# Side-chain swaps in an antibody Fv against Candida albicans uL24

The starting design is an antibody Fv that sits across strands and loops of large ribosomal subunit protein uL24 from Candida albicans. All structures and binding outcomes described here are computational predictions, not measurements.

Target: MAKISQDVSSSRSKARKAYFTASSVERRVLLSAPLSKELRQQYNVKSLPIRQNDEVLVVRGSKKGSEGKVNSVYRLKFAIQVDKLQKEKSNGASVPINIHPSKVVITKLHLDKDRKALIQRKGGKAE

Starting design: VH: QVQLVQSGAEVKKPGASVKVSCKAFGYTFTSYLIHWVRQAPGQGLEWVGWIHPKYDLENYAQKFQGRVTMTRDTSISTAYMELSRLRSDDTAVYYCARYDKYDQTLDIWGQGTMVTVSS VL: DIQMTQSPSSVSASVGDRVTIACRASESVLKYLNWYQQRPGKAPQLLIYAASNLESGVPSRFSGSGSGTDFTLTINSLQPEDFATYYCQQGYNMPLTFGGGTKLEIK

Modelled complex:
């Protein structure tokens, strides 16, 4: 009875979910980038975790000056991929370049309910 | 109709500064980087830097770090490049050019501003 | 920085000739290679972008080809207005870098 108890299985399932959820939230914070001056003034927030469909300007590295929409956010690699920013592999194929969020500035926000809530929690104005 | 119009030629002495203006017409000024490129007499094209008119961001070639400042006034759609502590080898035509991020080109150029540095 | 090497540095040719200009990048720039034409006393003008696409208003006698590190500009049947200096420029990385130019002179 204790070995197959719903309470025991439910407690372990909750613990695994909580661990996974907290780790995902922690990784999102580590993938933060500063907002542009205009966005900081508009939303009264200095930085946000980068999201898919945000627009960014690359401000450091060999791609400095490039702009584009964020196609992918790789939380495990702490990297983003920006539309049209590619490199050539040894086999001749074009692949996206991984860019660390410290090298970009967010220039346009993709807003949804969760993003607006985050802005408000950071003491800013959503919208 | 899209064009960049630059300020007139300048003659300067060594050690002075020069500020070149670049006024945009026929497009949304704040939507495009402005690059500055110079060309010494009989020489090729040399990149000086860029400014993003909308954002508080610029980038300068290492050669010009500490001597060049790029600014803009969005109310009159005008970009500026100021070069200080002028030397005779700064004698060149200075161009502003619009950067088209979609094609990654310098698609519209100003007419150029001749800056002559002589004693 | 990506170095761009153009050859030849100058070429003499006659109206009606075919001329090919080469540009080599020190590392792959994919197709992000542009060509500019500069007539004497004038600003450069965009001629070809993304290696092979003609800018609007550019005559079809101009063509570009290549990818990676090796690129060519070809002018078929030269016209008097084509005698100018031509520059390649990579748009792949900052700083933007230009080839040394090719001066096309009338023979």
């Amino acid at each position: 009875m204790a070995k197959i108890s719903q309470d025991v299985s439910s407690s372990r399932s909750k613990a695994r979910k909580a661990y996974f959820t907290a780790s995902s939230v922690e990784r999102r914070v580590l993938l933060s980038a500063p907002l542009s001056k205009e966005l900081r003034q508009q939303y009264n927030v200095k930085s946000l975790p980068i999201r898919q469909n945000d627009e960014v300007l690359v401000v450091r590295g060999s791609k400095k000056g490039s702009e584009g929409k964020v196609n992918s956010v790789y939380r495990l690699k702490f990297a983003i991929q920006v539309d049209k920013l590619q490199k050539e592999k040894s086999n001749g194929a074009s692949v996206p370049i991984n860019i660390h969020p410290s090298k970009v500035v967010i220039t346009k926000l993709h807003l949804d309910k969760d993003r607006k809530a985050l802005i408000q929690r950071k003491g800013g104005k959503a919208e | 109709q899209v064009q960049l119009v630059q300020s007139g030629a300048e003659v300067k002495k060594p050690g002075a500064s020069v500020k070149v203006s670049c006024k945009a017409f026929g497009y949304t000024f704040t939507s495009y980087l402005i690059h500055w490129v110079r060309q010494a007499p009989g020489q090729g094209l040399e990149w000086v830097g860029w400014i993003h008119p909308k954002y508080d961001l610029e980038n300068y070639a290492q050669k010009f770090q500490g001597r060049v400042t790029m600014t803009r006034d969005t109310s009159i759609s005008t970009a500026y490049m100021e070069l200080s502590r002028l030397r005779s080898d700064d004698t060149a035509v200075y161009y502003c050019a619009r950067y088209d991020k979609y094609d990654q080109t310098l698609d519209i150029w100003g007419q150029g501003t001749m800056v002559t540095v002589s004693s | 920085d990506i170095q761009m090497t153009q050859s030849p540095s100058s070429v003499s040719a006659s109206v009606g000739d075919r001329v090919t200009i080469a540009c080599r990048a020190s590392e792959s720039v994919l197709k992000y290679l542009n060509w500019y034409q500069q007539r004497p006393g004038k600003a450069p003008q965009l001629l070809i972008y993304a290696a092979s696409n003609l800018e609007s208003g550019v005559p079809s006698r101009f063509s570009g080809s290549g990818s990676g590190t090796d690129f060519t500009l070809t002018i078929n049947s030269l016209q008097p207005e084509d005698f100018a200096t031509y520059y390649c420029q990579q748009g792949y990385n900052m700083p933007l870098t230009f080839g040394g130019g090719t001066k096309l002179e009338i023979k």

Binder residues are marked HC (heavy chain) or LC (light chain), and unmarked residues belong to the target. Numbering is sequential along each chain.

CDR-H2 spans target Ser36, Glu38, Lys64 and a hydrophobic patch around Leu57 and Val59. HC Leu33 rests on Gly65, and HC Lys101 pairs with Glu67. CDR-L3 follows the target from Ser62 to Gly65, while CDR-L1 meets the stretch from Lys84 to Glu88.

## 1. HC Tyr55Gln

The HC Tyr55Gln variant is predicted to perform about on par with the starting design. In CDR-H2, tyrosine lies against Ser36 and Thr107 and hydrogen-bonds to the Thr107 backbone. Glutamine keeps both neighbours but bonds to Ser36 and the Lys37 backbone, apparently an even trade. Tyrosine stays.

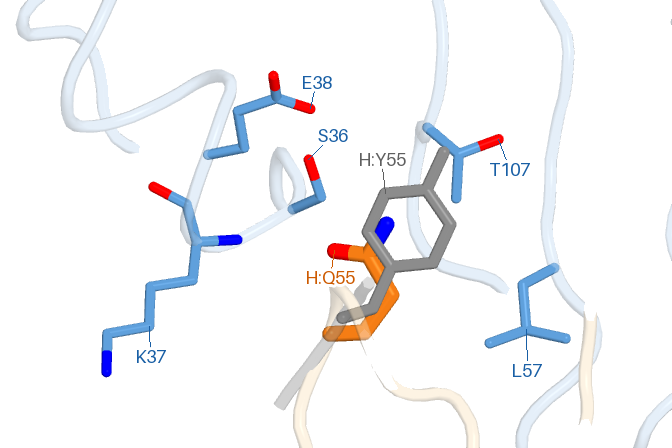
HC Tyr55Gln, with the old side chain gray, the new one orange, and target residues including Ser36, Lys37 and Thr107 blue. Throughout, dashed lines are the polar contacts of just the one model drawn; only those that persist from model to model count as bonds in the text.

## 2. HC Leu57Val + HC Thr105Asp

Modelling places HC Leu57Val + HC Thr105Asp roughly level with the running best. Valine in CDR-H2 covers target Leu57 and Val59 as leucine does, and the CDR-H3 position has no stable contact either way. Elsewhere, HC Asp56 gains a salt bridge to Lys37, while contacts with Ser36 and Lys84 lapse. Neither swap is kept.

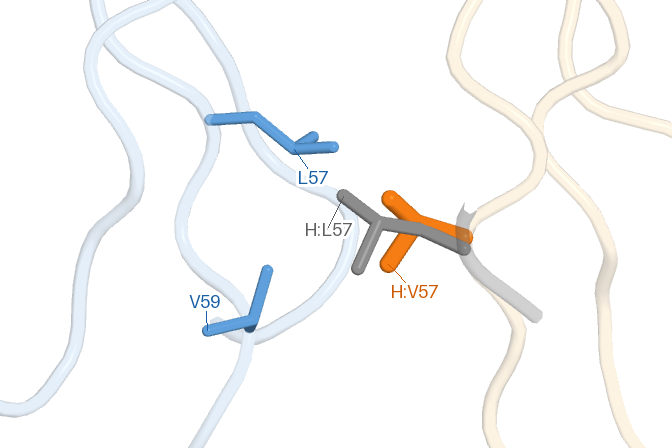
HC Leu57Val beside target Leu57 and Val59.

## 3. HC Lys101Phe

Per the model, HC Lys101Phe probably lowers affinity, and it is dropped. This CDR-H3 lysine forms a salt bridge with Glu67, and an aromatic ring may suit that acidic neighbour poorly. The variant cannot be placed reliably, so its contacts are unknown.

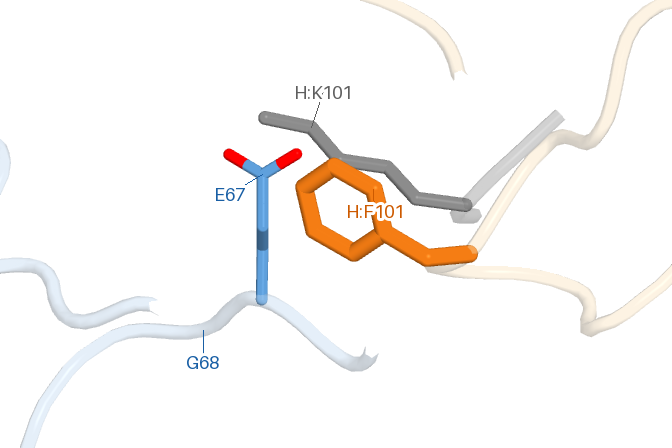
HC Lys101Phe beside target Glu67 and Gly68.

## 4. HC Tyr55Asn + LC Ser28His

If HC Tyr55Asn + LC Ser28His is introduced, binding is expected to weaken greatly. The swaps replace the ring against Ser36 and Thr107 and the CDR-L1 serine that hydrogen-bonds to Glu88. No dependable arrangement emerges to show which matters more, and both are discarded.

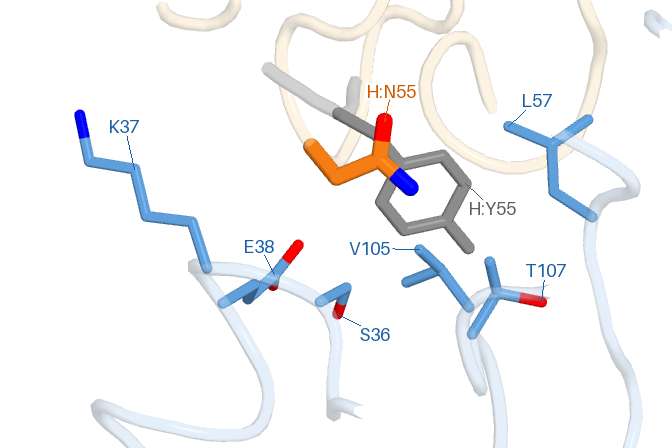
HC Tyr55Asn near target Ser36, Lys37 and Thr107.

## 5. HC Lys54Arg

Relative to the running best, HC Lys54Arg makes the predicted interaction slightly stronger. Lysine in CDR-H2 only leans on Glu38, a helix residue. Arginine adds a salt bridge, plausibly because its broad guanidinium group reaches the carboxylate more easily. The swap is carried forward.

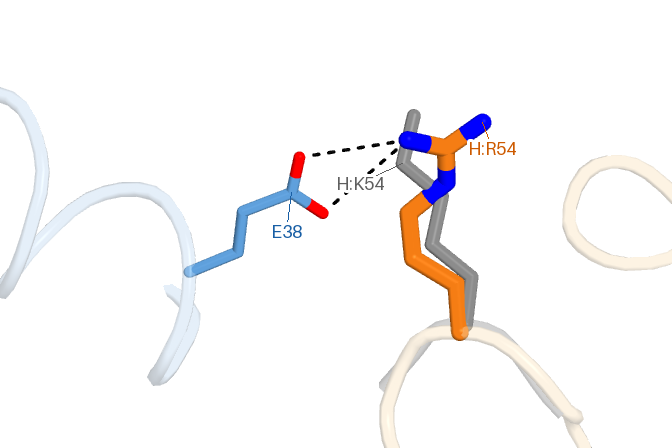
HC Lys54Arg beside target Glu38.

## 6. HC Ser31Asn + HC Leu33Gln + HC Tyr102Asp

The HC Ser31Asn + HC Leu33Gln + HC Tyr102Asp variant is predicted to outperform the running best. In CDR-H1, glutamine replaces leucine's simple contact with Gly65 by hydrogen bonds to that residue's backbone and to Glu67. HC position 31 still has no lasting contact, and HC position 102 retains a backbone bond to Lys84.

The glutamine bonds are a plausible cause, though no variant isolates them. The gain comes despite lost contacts, including the salt bridge from HC Lys101 to Glu67, which therefore seems dispensable. All three swaps are kept.

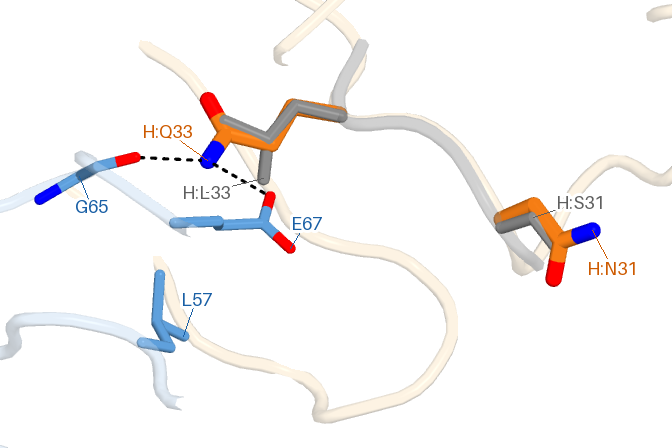
HC Leu33Gln and HC Ser31Asn with target Leu57, Gly65 and Glu67.

## 7. HC Glu58Ala + HC Gln104Pro

Computation puts HC Glu58Ala + HC Gln104Pro about level with the running best. The original residues only graze Lys64 and Lys84, respectively, and their replacements make no consistent contact, so little appears to be at stake. Neither is adopted here.

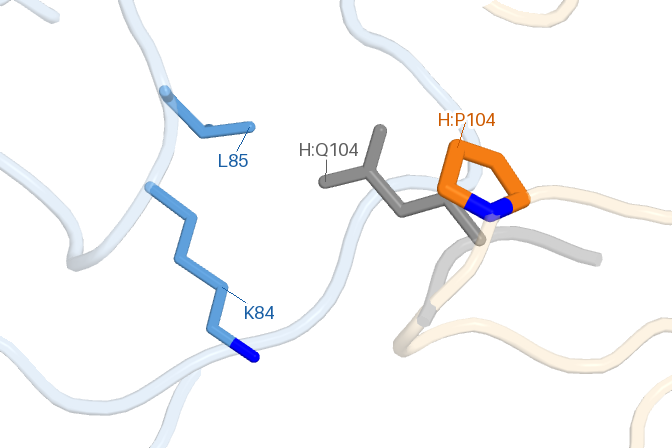
HC Gln104Pro near target Lys84 and Leu85.

## 8. HC Asn59Asp

Per the model, HC Asn59Asp probably boosts affinity slightly. This CDR-H2 residue stays against Lys64, and its hydrogen bond becomes a salt bridge. The likely benefit is a complementary charge with almost no change in shape. Aspartate is retained.

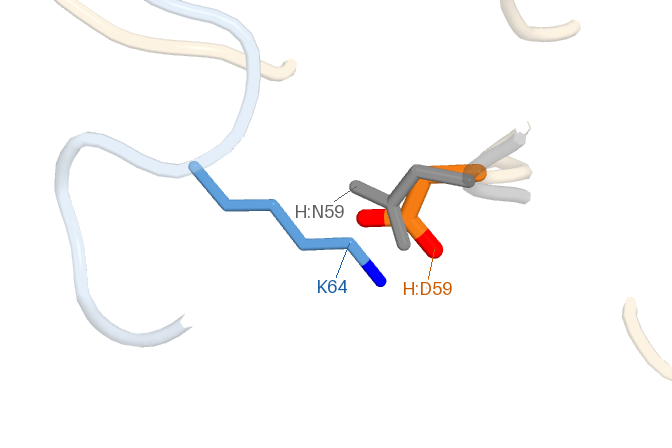
HC Asn59Asp beside target Lys64.

## 9. HC Asp102Glu

With HC Asp102Glu introduced, binding is expected to stay about the same. The longer CDR-H3 residue keeps the backbone bond to Lys84 and adds a salt bridge to it, while HC Lys101 regains its bridge to Glu67. These added contacts do not explain the flat result. Aspartate stays.

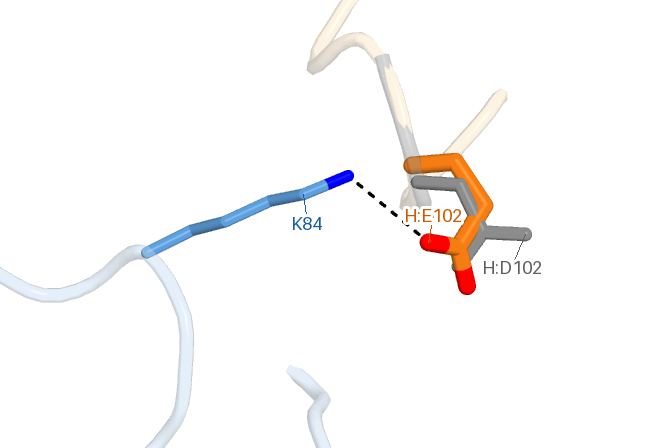
HC Asp102Glu beside target Lys84.

## 10. LC Val29Ile + LC Met94Glu

Relative to the running best, LC Val29Ile + LC Met94Glu strengthens the modelled interaction. Methionine in CDR-L3 rests on Gly65, whereas glutamate forms a salt bridge with Lys64 and a backbone-to-backbone hydrogen bond with Ser62. LC position 29 has no stable contact before or after. A second acid at Lys64 may account for the gain, but the swaps are not tested apart. Both are carried forward.

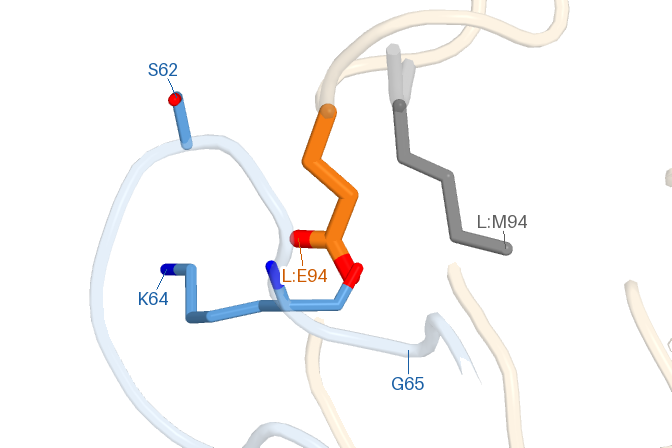
LC Met94Glu with target Ser62, Lys64 and Gly65.

## 11. HC Asp59Glu + LC Leu30Asn

The HC Asp59Glu + LC Leu30Asn variant is predicted to perform far worse than the running best. Glutamate preserves the Lys64 salt bridge. In CDR-L1, leucine lies across Gln86, Lys87 and Glu88, while asparagine keeps only Glu88 and bonds to Ser94. Reduced coverage of this strand may be responsible, although other contacts also shift, including loss of the bond from HC Gln33 to Glu67. Both swaps are dropped.

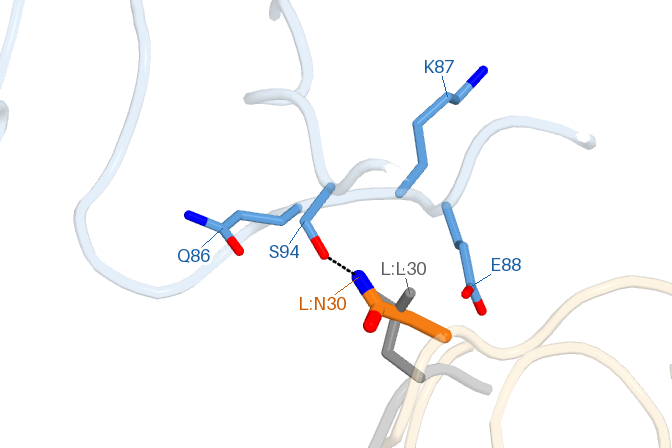
LC Leu30Asn with target Gln86, Lys87, Glu88 and Ser94.

## 12. HC Tyr55Ser + LC Tyr32Phe

Modelling places HC Tyr55Ser + LC Tyr32Phe far below the running best. Serine gives up tyrosine's packing against Ser36 and Thr107 and only skims the surface. Phenylalanine in CDR-L1 lacks the hydroxyl and loses the hydrogen bond to the Lys84 backbone. Either loss could matter, and both tyrosines stay.

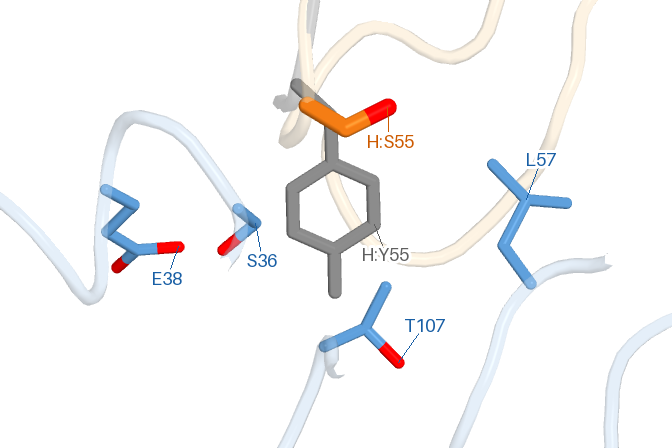
HC Tyr55Ser near target Ser36, Leu57 and Thr107.

## 13. HC Thr105Ser

Per the model, HC Thr105Ser probably leaves affinity about unchanged. Neither side chain at this CDR-H3 position engages the target consistently, and a new salt bridge from HC Lys101 to Glu55 brings no evident benefit. Threonine stays.

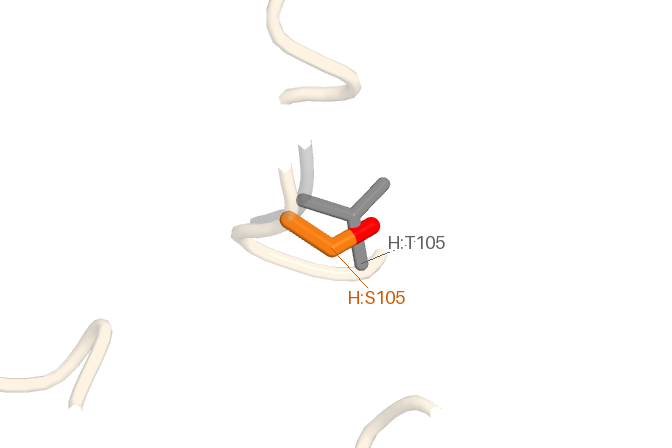
HC Thr105Ser, with no target residue near enough to be drawn.

## 14. HC Leu57Ile + HC Gln104Pro

If HC Leu57Ile + HC Gln104Pro is introduced, binding is expected to improve. In the running best, the binder's leucine reaches only target Leu57, whereas isoleucine also covers Val59 and Val105. Proline removes a glancing contact with Leu85. Fuller hydrophobic packing is the likelier cause, since the proline also appears in the neutral variant 7, but neither swap is tested alone. Both are kept.

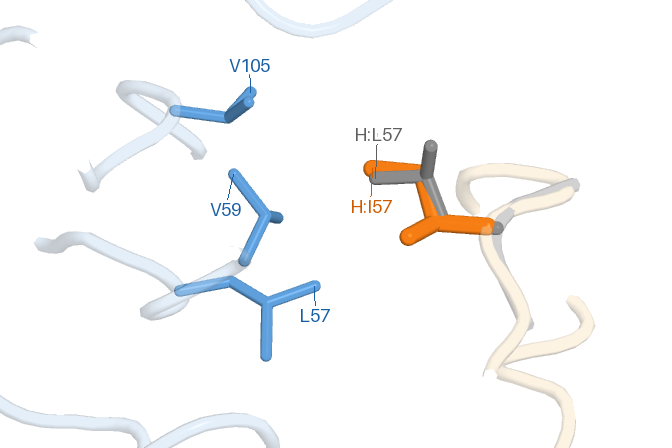
HC Leu57Ile with target Leu57, Val59 and Val105.

## 15. HC Arg54Asn + HC Lys101His + LC Leu30Gln

Relative to the running best, HC Arg54Asn + HC Lys101His + LC Leu30Gln makes the predicted interaction much weaker. The swaps replace the basic partners of Glu38 and Glu67 and the leucine covering Gln86 to Glu88. The resulting complex is too uncertain to reveal new contacts or apportion the loss. None is kept.

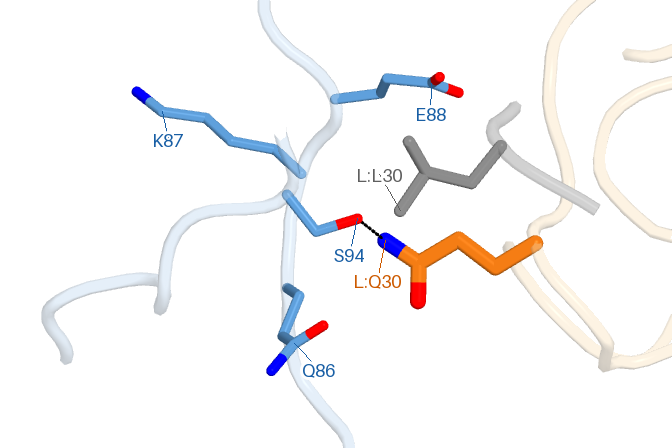
LC Leu30Gln with target Gln86, Lys87, Glu88 and Ser94.

## 16. HC Ile57Tyr

The HC Ile57Tyr variant is predicted to perform about as well as the running best. Tyrosine covers target Leu57, Val59 and Val105 just as isoleucine does, suggesting that coverage matters more here than exact shape. Isoleucine stays.

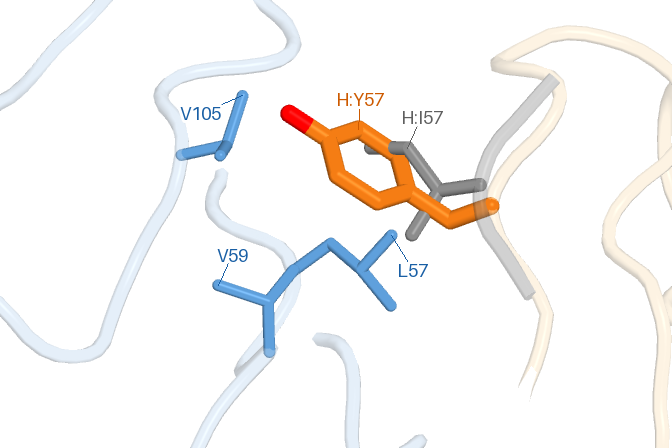
HC Ile57Tyr with target Leu57, Val59 and Val105.

## 17. LC Asn93His

Computation places LC Asn93His below the running best. Histidine in CDR-L3 touches Ser62 and Lys63 but loses asparagine's hydrogen bond to Lys63. The neighbouring LC Glu94 also loses its salt bridge to Lys64, and HC Ile57 leaves Val105. The bulkier ring may disturb the loop's fit, and asparagine stays.

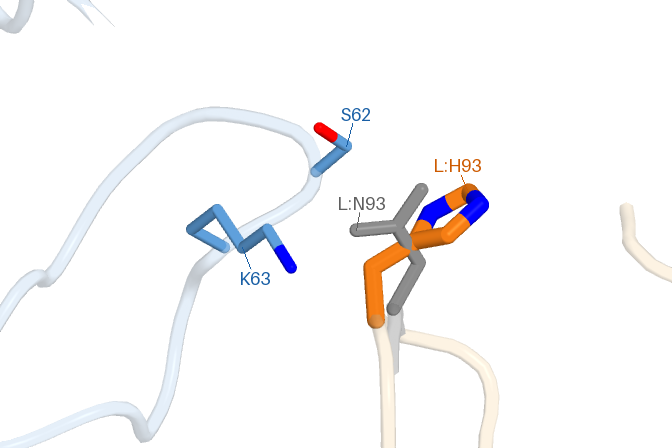
LC Asn93His beside target Ser62 and Lys63.

## The final design

The overall best is variant 14, which has a confidently modelled interface and is predicted to perform far better than the start. It carries HC Ser31Asn + Leu33Gln + Lys54Arg + Leu57Ile + Asn59Asp + Tyr102Asp + Gln104Pro and LC Val29Ile + Met94Glu.

Final design: VH: QVQLVQSGAEVKKPGASVKVSCKAFGYTFTNYQIHWVRQAPGQGLEWVGWIHPRYDIEDYAQKFQGRVTMTRDTSISTAYMELSRLRSDDTAVYYCARYDKDDPTLDIWGQGTMVTVSS VL: DIQMTQSPSSVSASVGDRVTIACRASESILKYLNWYQQRPGKAPQLLIYAASNLESGVPSRFSGSGSGTDFTLTINSLQPEDFATYYCQQGYNEPLTFGGGTKLEIK

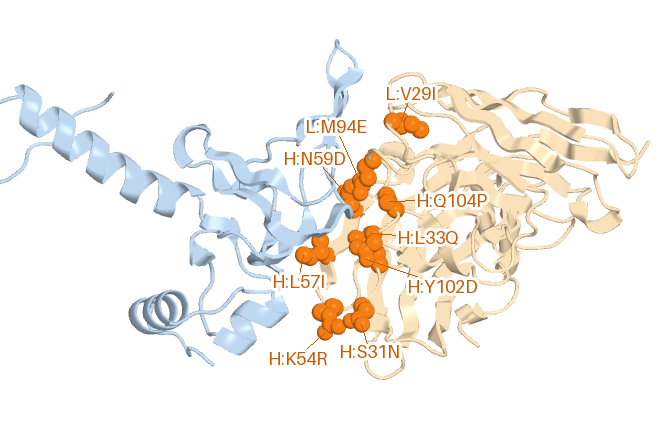
The final complex, with the target pale blue, the binder pale orange and side chains that differ from the start as orange spheres.

## What this target wants from a binder

The predictions favor matched charges at particular sites: arginine at HC 54 for Glu38, and aspartate at HC 59 for Lys64. With support from combined swaps, they also favor glutamate at LC 94 for Lys64, glutamine at HC 33 for Gly65 and Glu67, and isoleucine at HC 57 across target Leu57, Val59 and Val105. Tyrosine serves about equally on that patch.

They favor keeping HC Lys101 beside Glu67 and LC Asn93 bonded to Lys63, avoiding phenylalanine and histidine, respectively. HC 55 accepts tyrosine or glutamine against Ser36 and Thr107, while shorter side chains appear only in combinations that fare poorly. Similarly indirect evidence argues for keeping LC Ser28 bonded to Glu88, preserving the hydroxyl of LC Tyr32, and avoiding polar replacements for LC Leu30. Extra salt bridges to Lys37, Glu55 or Lys84 bring no predicted gain in the variants that form them.